The target is a polymerase beta nucleotidyltransferase domain-containing protein from the Parcubacteria group.

Target sequence: MLNLTEEQKTRLKVVAEKYSLKFVVAHGSYATGKEHKGSDLDIAVLGIKEIPFHKQLELHGDLANIFGDNEIRELDLKELNKTDALFRYLVVRDGVLLCGNNADYEEFKAYARRDFELSKDLFDLEELLVKKQNKLLHRAYA

Starting nanobody, numbered sequentially along the chain: QVQLVESGGGLVQAGGSLRLSCAASGSISSIYPMGWYRQAPGKQRELVAAIRPTGKTNYADSVKGRFTLSRDNAKNTVYLQMNSLKPEDTAVYYCNVLGTDGYWGQGTQVTVSS

Backbone model:
Amino acid sequence: MLNLTEEQKTRLKVVAEKYSLKFVVAHGSYATGKEHKGSDLDIAVLGIKEIPFHKQLELHGDLANIFGDNEIRELDLKELNKTDALFRYLVVRDGVLLCGNNADYEEFKAYARRDFELSKDLFDLEELLVKKQNKLLHRAYA
Amino acid sequence: QVQLVESGGGLVQAGGSLRLSCAASGSISSIYPMGWYRQAPGKQRELVAAIRPTGKTNYADSVKGRFTLSRDNAKNTVYLQMNSLKPEDTAVYYCNVLGTDGYWGQGTQVTVSS
């Protein structure tokens, strides 16, 4: 389970301001308390707008200076503006808010859950249509 | 105090190679993510290559496939191997820890002639 010192909380707030982040969330095994030896520390962030690649590398560096990044525990960073619906859903399902406005995070959670349900429905429909088309093709060729 | 010294720059013809070195005091290069930046006259400093303590590397699109970043932990040194150099690579090259507003050294000049 990830547990931040007061110094880490203060430093994280400074980093969030530097990169214009709405919030910073822990997810994965360190958020659920199911971490084991070799587990990554999984951090997700949401910027006010998309964070350019070179800035994401610098952000990773600033977070690594707070949390560490090494062979024993790698720091994994994802910027949520560039992720898929399943990933966003998994983040908010298990996520622990580390820094940022709680109302922004609650709004994002609602969005992520709705977006996943819509994407899941479309994926299920697409799979059904593929199976129907394959069945029709087998009949035509049989 | 953290000390970072760049070296290895010089004049080279297009298509040539140079190897830059970043000597760090202590174990900085094995603890912190390190990067090479460059600054051409009249331009902003840009990150061109980064290496994490894990050894994983990232490159700017303009240098992918031509530049290789590596680390020698025994010497506390990070290297930038620059191959297939172009006149556009002409700049002062700097190394630093990523994510810090740290002090910038003098850098090392790389000049690529046509």

Nothing here is measured in a laboratory; all structures and binding effects are computational predictions.

We begin with Thr54→Ser/Gly102→Arg in the nanobody. In terms of predicted binding, this is a step backward from the starting design, our template. Thr54, in CDR2, rests against the target's loop residues Asn70 and Glu74, while Gly102, in CDR3, has no lasting contact. The variant cannot be placed reliably on the target. Losing threonine's methyl group may loosen the fit, or the bulky arginine may disturb CDR3.

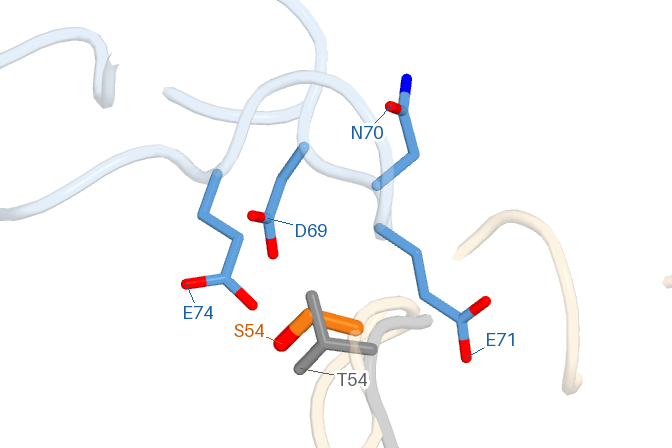
Thr54→Ser near target Asp69, Asn70, Glu71 and Glu74, with the old side chain gray, the new one orange and target residues blue. The close-ups each come from a single predicted structure, whose polar contacts are dashed; the text counts only contacts that most of the models share.

Next comes Asn58→Asp/Gly99→Ser. Owing to this pair, the modelled complex weakens sharply and loses its defined pose. The binder's Asn58, in CDR2, lies against target Phe53 and Leu57, a greasy patch that would poorly accommodate a charge. Gly99, in CDR3, hydrogen-bonds through its backbone to target Lys18, and even a small side chain could upset that geometry.

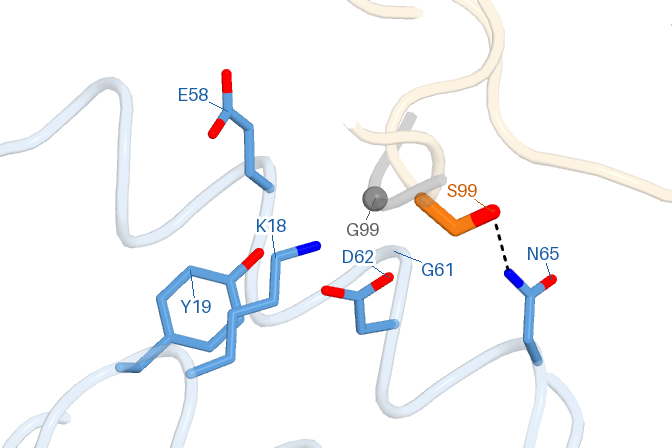
Gly99→Ser with target Lys18, Tyr19, Glu58, Gly61, Asp62 and Asn65.

Now take Pro33→Gln/Leu98→Val, whose predicted effect is affinity-enhancing. In CDR1, Pro33 sits against target Gly61, whereas glutamine reaches the backbone of target Leu57 with a hydrogen bond. In CDR3, Leu98 touches that same Leu57, while the shorter valine leans on target Glu58. The binder's Arg52 also gains a salt bridge to target Glu74. The added polar links may explain the gain, though we cannot divide credit between the mutations. This variant becomes the template.

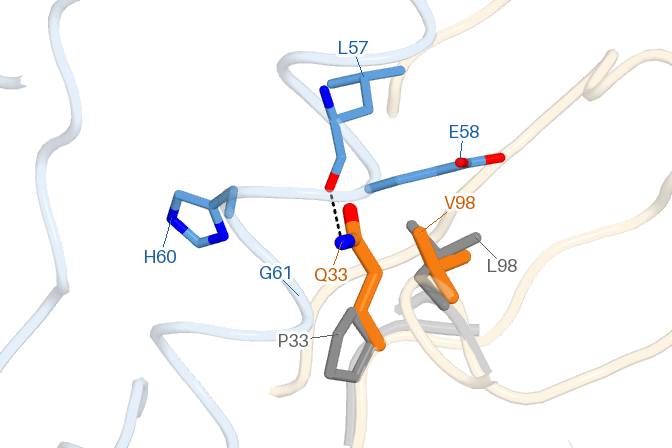
Pro33→Gln and Leu98→Val with target Leu57, Glu58, His60 and Gly61.

All told, the following variant, Asn58→Asp/Gly102→Arg, is predicted to bind far more weakly. In the template, binder Asn58 touches target Leu57 and binder Gly102 still has no steady partner; the variant yields no trustworthy arrangement. Charge beside a leucine is again a plausible cost, but neither mutation has been tried alone.

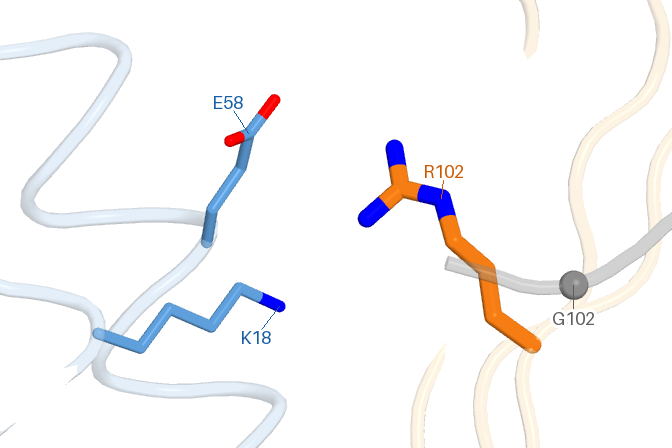
Gly102→Arg, laid onto the template's pose, with target Lys18 and Glu58.

We turn to Arg52→Glu/Gly99→His. For modelled binding, this is a large setback. Arg52, in CDR2, lies against target His60, forms salt bridges with Asp69 and Glu74, and hydrogen-bonds to the backbone of Leu75 in a target strand. Glutamate would face those acids with a like charge, while histidine adds a ring where binder Gly99 approaches target Lys18. Either could explain why the pose becomes uncertain.

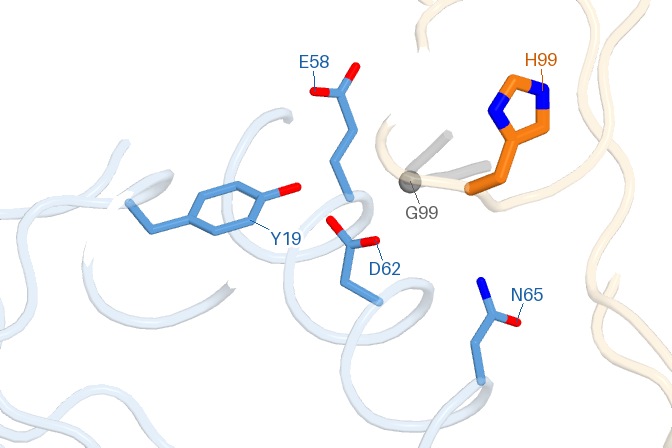
Gly99→His, laid onto the template's pose, with target Tyr19, Glu58, Asp62 and Asn65.

With Tyr32→Asn/Gln33→Asn, both in CDR1, the computed complex holds about as well as before. Tyr32 rests on target Asn65, which the smaller asparagine only grazes. At binder position 33, the hydrogen bond to the backbone of target Leu57 gives way to one with His60, plus contact with Gly61. These neighbors seem tolerant, although a loss at one could mask a gain at the other. The template stays.

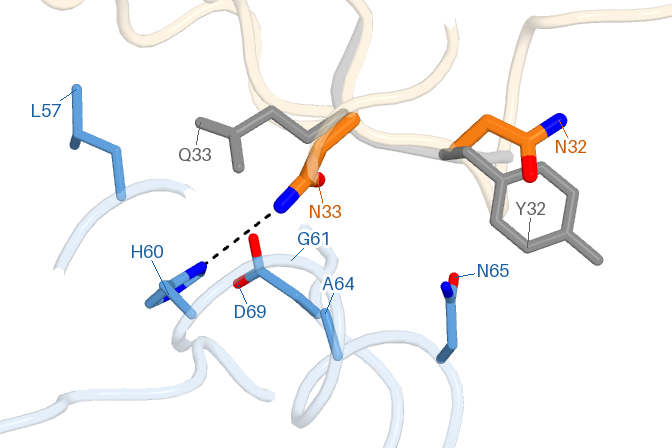
Tyr32→Asn and Gln33→Asn with target Leu57, His60, Gly61, Ala64, Asn65 and Asp69.

The next step is Gly99→Met/Asp101→Gly, which the prediction marks as affinity-reducing. Both CDR3 residues hold target Lys18 in the template, Gly99 by a backbone hydrogen bond and Asp101 by a salt bridge. The mutations remove the negative charge and insert a long side chain close to the target, and no dependable pose remains. Lost charge pairing and crowding are both reasonable suspects.

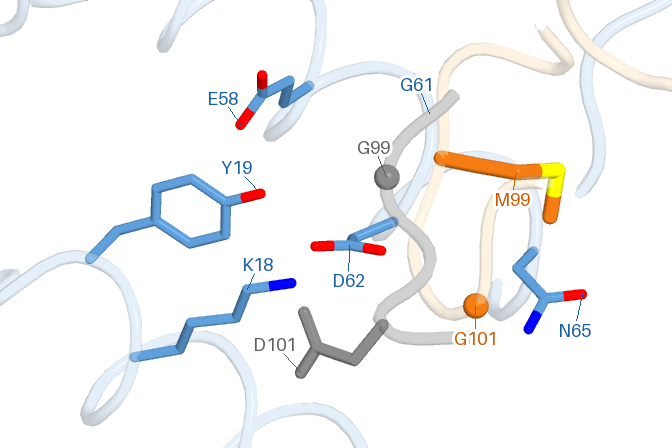
Gly99→Met and Asp101→Gly with target Lys18, Tyr19, Glu58, Gly61, Asp62 and Asn65.

Consider now Gln33→Thr/Val98→Leu. Taken together, these mutations make the nanobody bind far more strongly in the prediction. Thr33 gives up glutamine's hydrogen bond to target Leu57 and only brushes target Asp69. The restored Leu98 moves from target Glu58 back to Leu57, a natural hydrophobic pairing. Glu58 now has the binder's framework Tyr37 nestled against it and hydrogen-bonds to the backbone of binder Gly99, while binder Arg52 loses its bridge to target Glu74. Better seating on this target helix is possible, but the contacts do not readily explain so large a gain. We carry both mutations forward as the template.

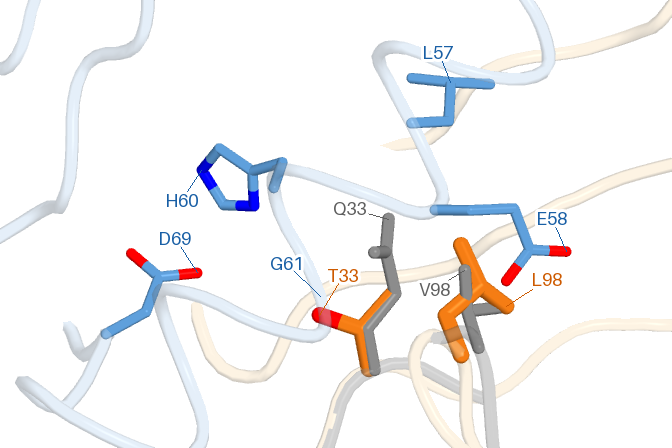
Gln33→Thr and Val98→Leu with target Leu57, Glu58, His60, Gly61 and Asp69.

Then comes Tyr32→Asp/Gly99→Asn. In terms of expected binding, it falls far behind the template, with no settled pose. Aspartate trades the ring resting on target Asn65 for a negative charge near an already acidic surface. Asparagine adds bulk where the binder's Gly99 backbone bonds to target Glu58. Since position 32 accepted a small residue earlier, charge there or crowding at 99 seems likelier than loss of the ring alone.

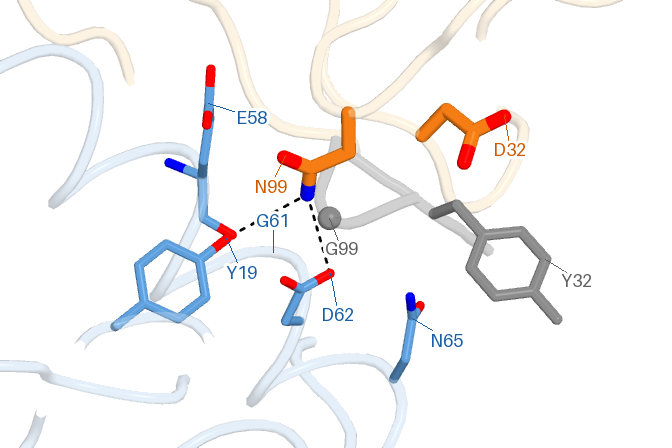
Tyr32→Asp and Gly99→Asn with target Tyr19, Glu58, Gly61, Asp62 and Asn65.

Under Arg52→Gly/Leu98→Ser, the predicted complex weakens greatly. Glycine has no side chain to take over arginine's links to target His60, Asp69 and Leu75, and serine is a small, polar substitute for the leucine covering target Leu57. Stripping two anchors at once probably explains why the model finds no convincing placement.

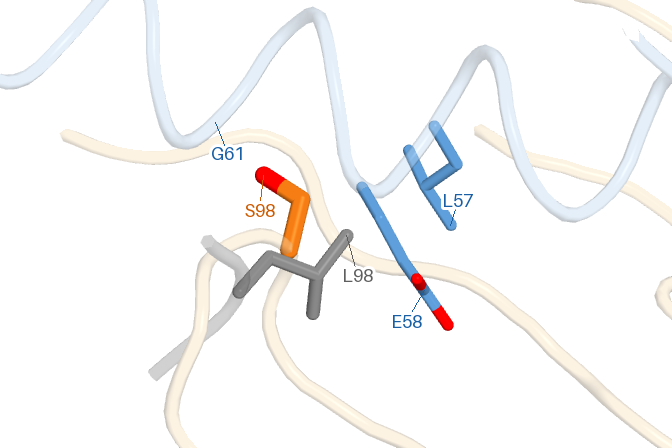
Leu98→Ser with target Leu57, Glu58 and Gly61.

For Tyr32→Ser/Arg52→Thr, the computed verdict is strongly affinity-reducing, and the binding mode is unresolved. Serine offers little to target Asn65, where tyrosine sat. Threonine lacks the charge to pair with target Asp69 and probably the reach to find the backbone of Leu75. Given the earlier tolerance at binder position 32, suspicion falls mainly on losing Arg52.

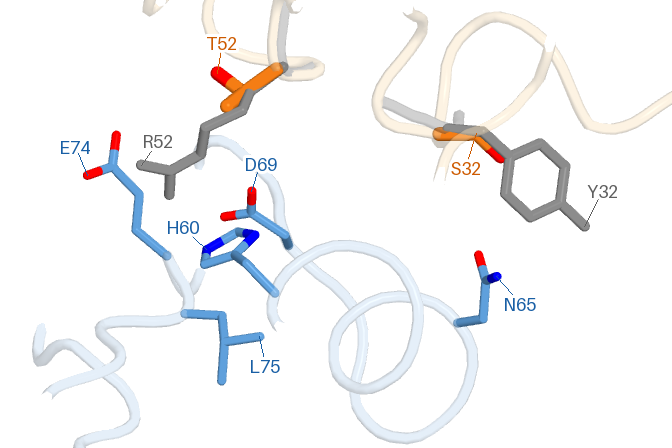
Tyr32→Ser and Arg52→Thr with target His60, Asn65, Asp69, Glu74 and Leu75.

Overall, the Ile31→Ser/Leu98→Tyr variant is expected to bind much more weakly. Ile31, in CDR1, makes only glancing contact with target Asp69, whereas Leu98 sits on target Leu57. With no reliable pose to inspect, we can only infer that tyrosine is too large for a place that takes leucine or valine, or that Ile31 helps shape its own loop.

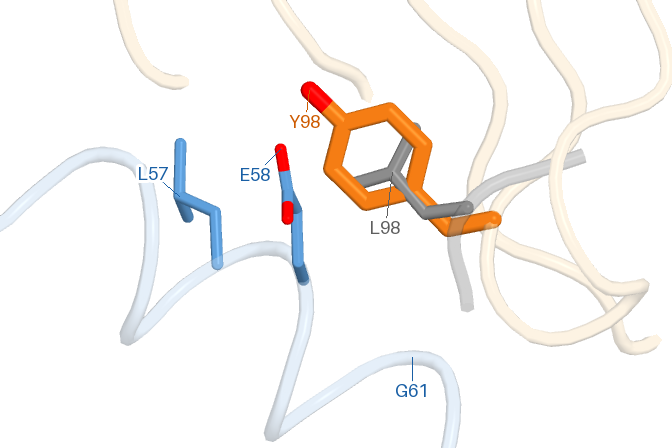
Leu98→Tyr with target Leu57, Glu58 and Gly61.

We move to Asn58→Ile/Leu98→Asn. For predicted binding, this is a long way back from the template. Both binder positions touch target Leu57, and the mutations swap their polar and hydrophobic characters, leaving the pose undetermined. An amide at 98 may cover that leucine poorly, and branched isoleucine may not fit at 58. Either way, hydrophobic residues do not appear freely movable around this patch.

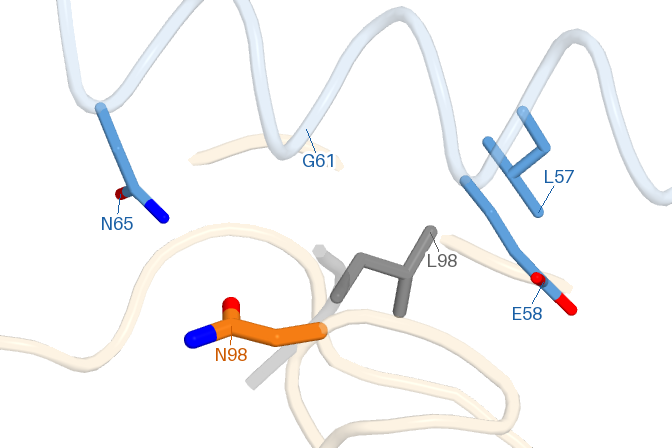
Leu98→Asn with target Leu57, Glu58, Gly61 and Asn65.

After Tyr32→Phe/Pro53→Ala, the modelled complex remains about as strong. Where tyrosine touches target Asn65, phenylalanine spreads across Ala64, Asn65, Gly68 and Asp69. In CDR2, alanine keeps only a trace of proline's contact with target Asp69. Binder Tyr37 also stops nestling against target Glu58, and binder Gly99 loses its bond to it. Gains and losses may cancel, and we keep the template.

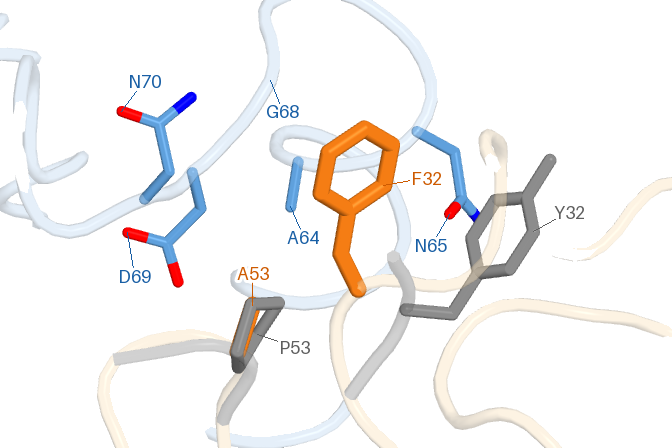
Tyr32→Phe and Pro53→Ala with target Ala64, Asn65, Gly68, Asp69 and Asn70.

Now Thr54→Ala/Gly99→Ile, which the calculation labels markedly affinity-reducing. Alanine shortens the side chain lying against target Asn70 and Glu74, and isoleucine puts a branched group where the glycine backbone meets target Glu58. No credible pose emerges. Every replacement of binder Gly99 has fared badly, suggesting there is little room there, although each came with a second mutation.

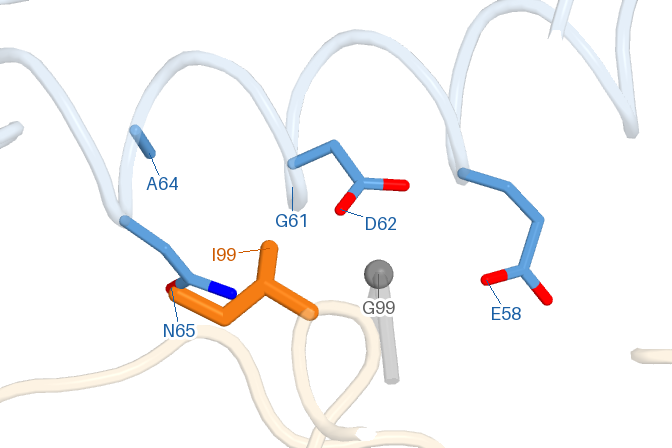
Gly99→Ile, laid onto the template's pose, with target Glu58, Gly61, Asp62, Ala64 and Asn65.

The best design overall is the template produced by Gln33→Thr/Val98→Leu: QVQLVESGGGLVQAGGSLRLSCAASGSISSIYTMGWYRQAPGKQRELVAAIRPTGKTNYADSVKGRFTLSRDNAKNTVYLQMNSLKPEDTAVYYCNVLGTDGYWGQGTQVTVSS

It has a confidently modelled interface and is predicted to bind far better than the start. Because Leu98 is restored, the only net mutation is Pro33→Thr, so this comparison does isolate position 33. Threonine hardly touches the target, so the benefit may be indirect, perhaps through the shape of CDR1 once proline's constraint is lifted.

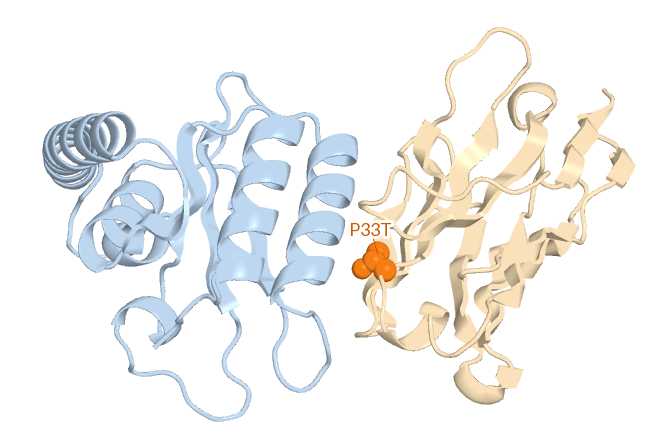
The final complex, with the target pale blue, the binder pale orange and the side chain that differs from the start as orange spheres.

So what does this target want? The predictions favor covering its helical Leu57 with a medium-sized aliphatic residue at binder position 98, leucine in the best design, alongside binder Leu47 and neutral Asn58. They favor Tyr37 and the backbone of Gly99 hydrogen-bonding to target Glu58, and an acid at 101 facing target Lys18. At the target's acidic loop, they favor long, positive side chains, with binder Arg52 pairing with Asp69 and Lys56 with Glu74, while binder Pro53 and Thr54 lie against the loop. Threonine is preferred at binder position 33, and position 32 accepts phenylalanine or asparagine in the combinations tried.

With the caution that these mutations all came in pairs, the predictions argue against replacing the binder's Arg52, adding any side chain at 99, putting a polar or bulky aromatic residue at 98, and introducing aspartate at 58 or arginine at 102.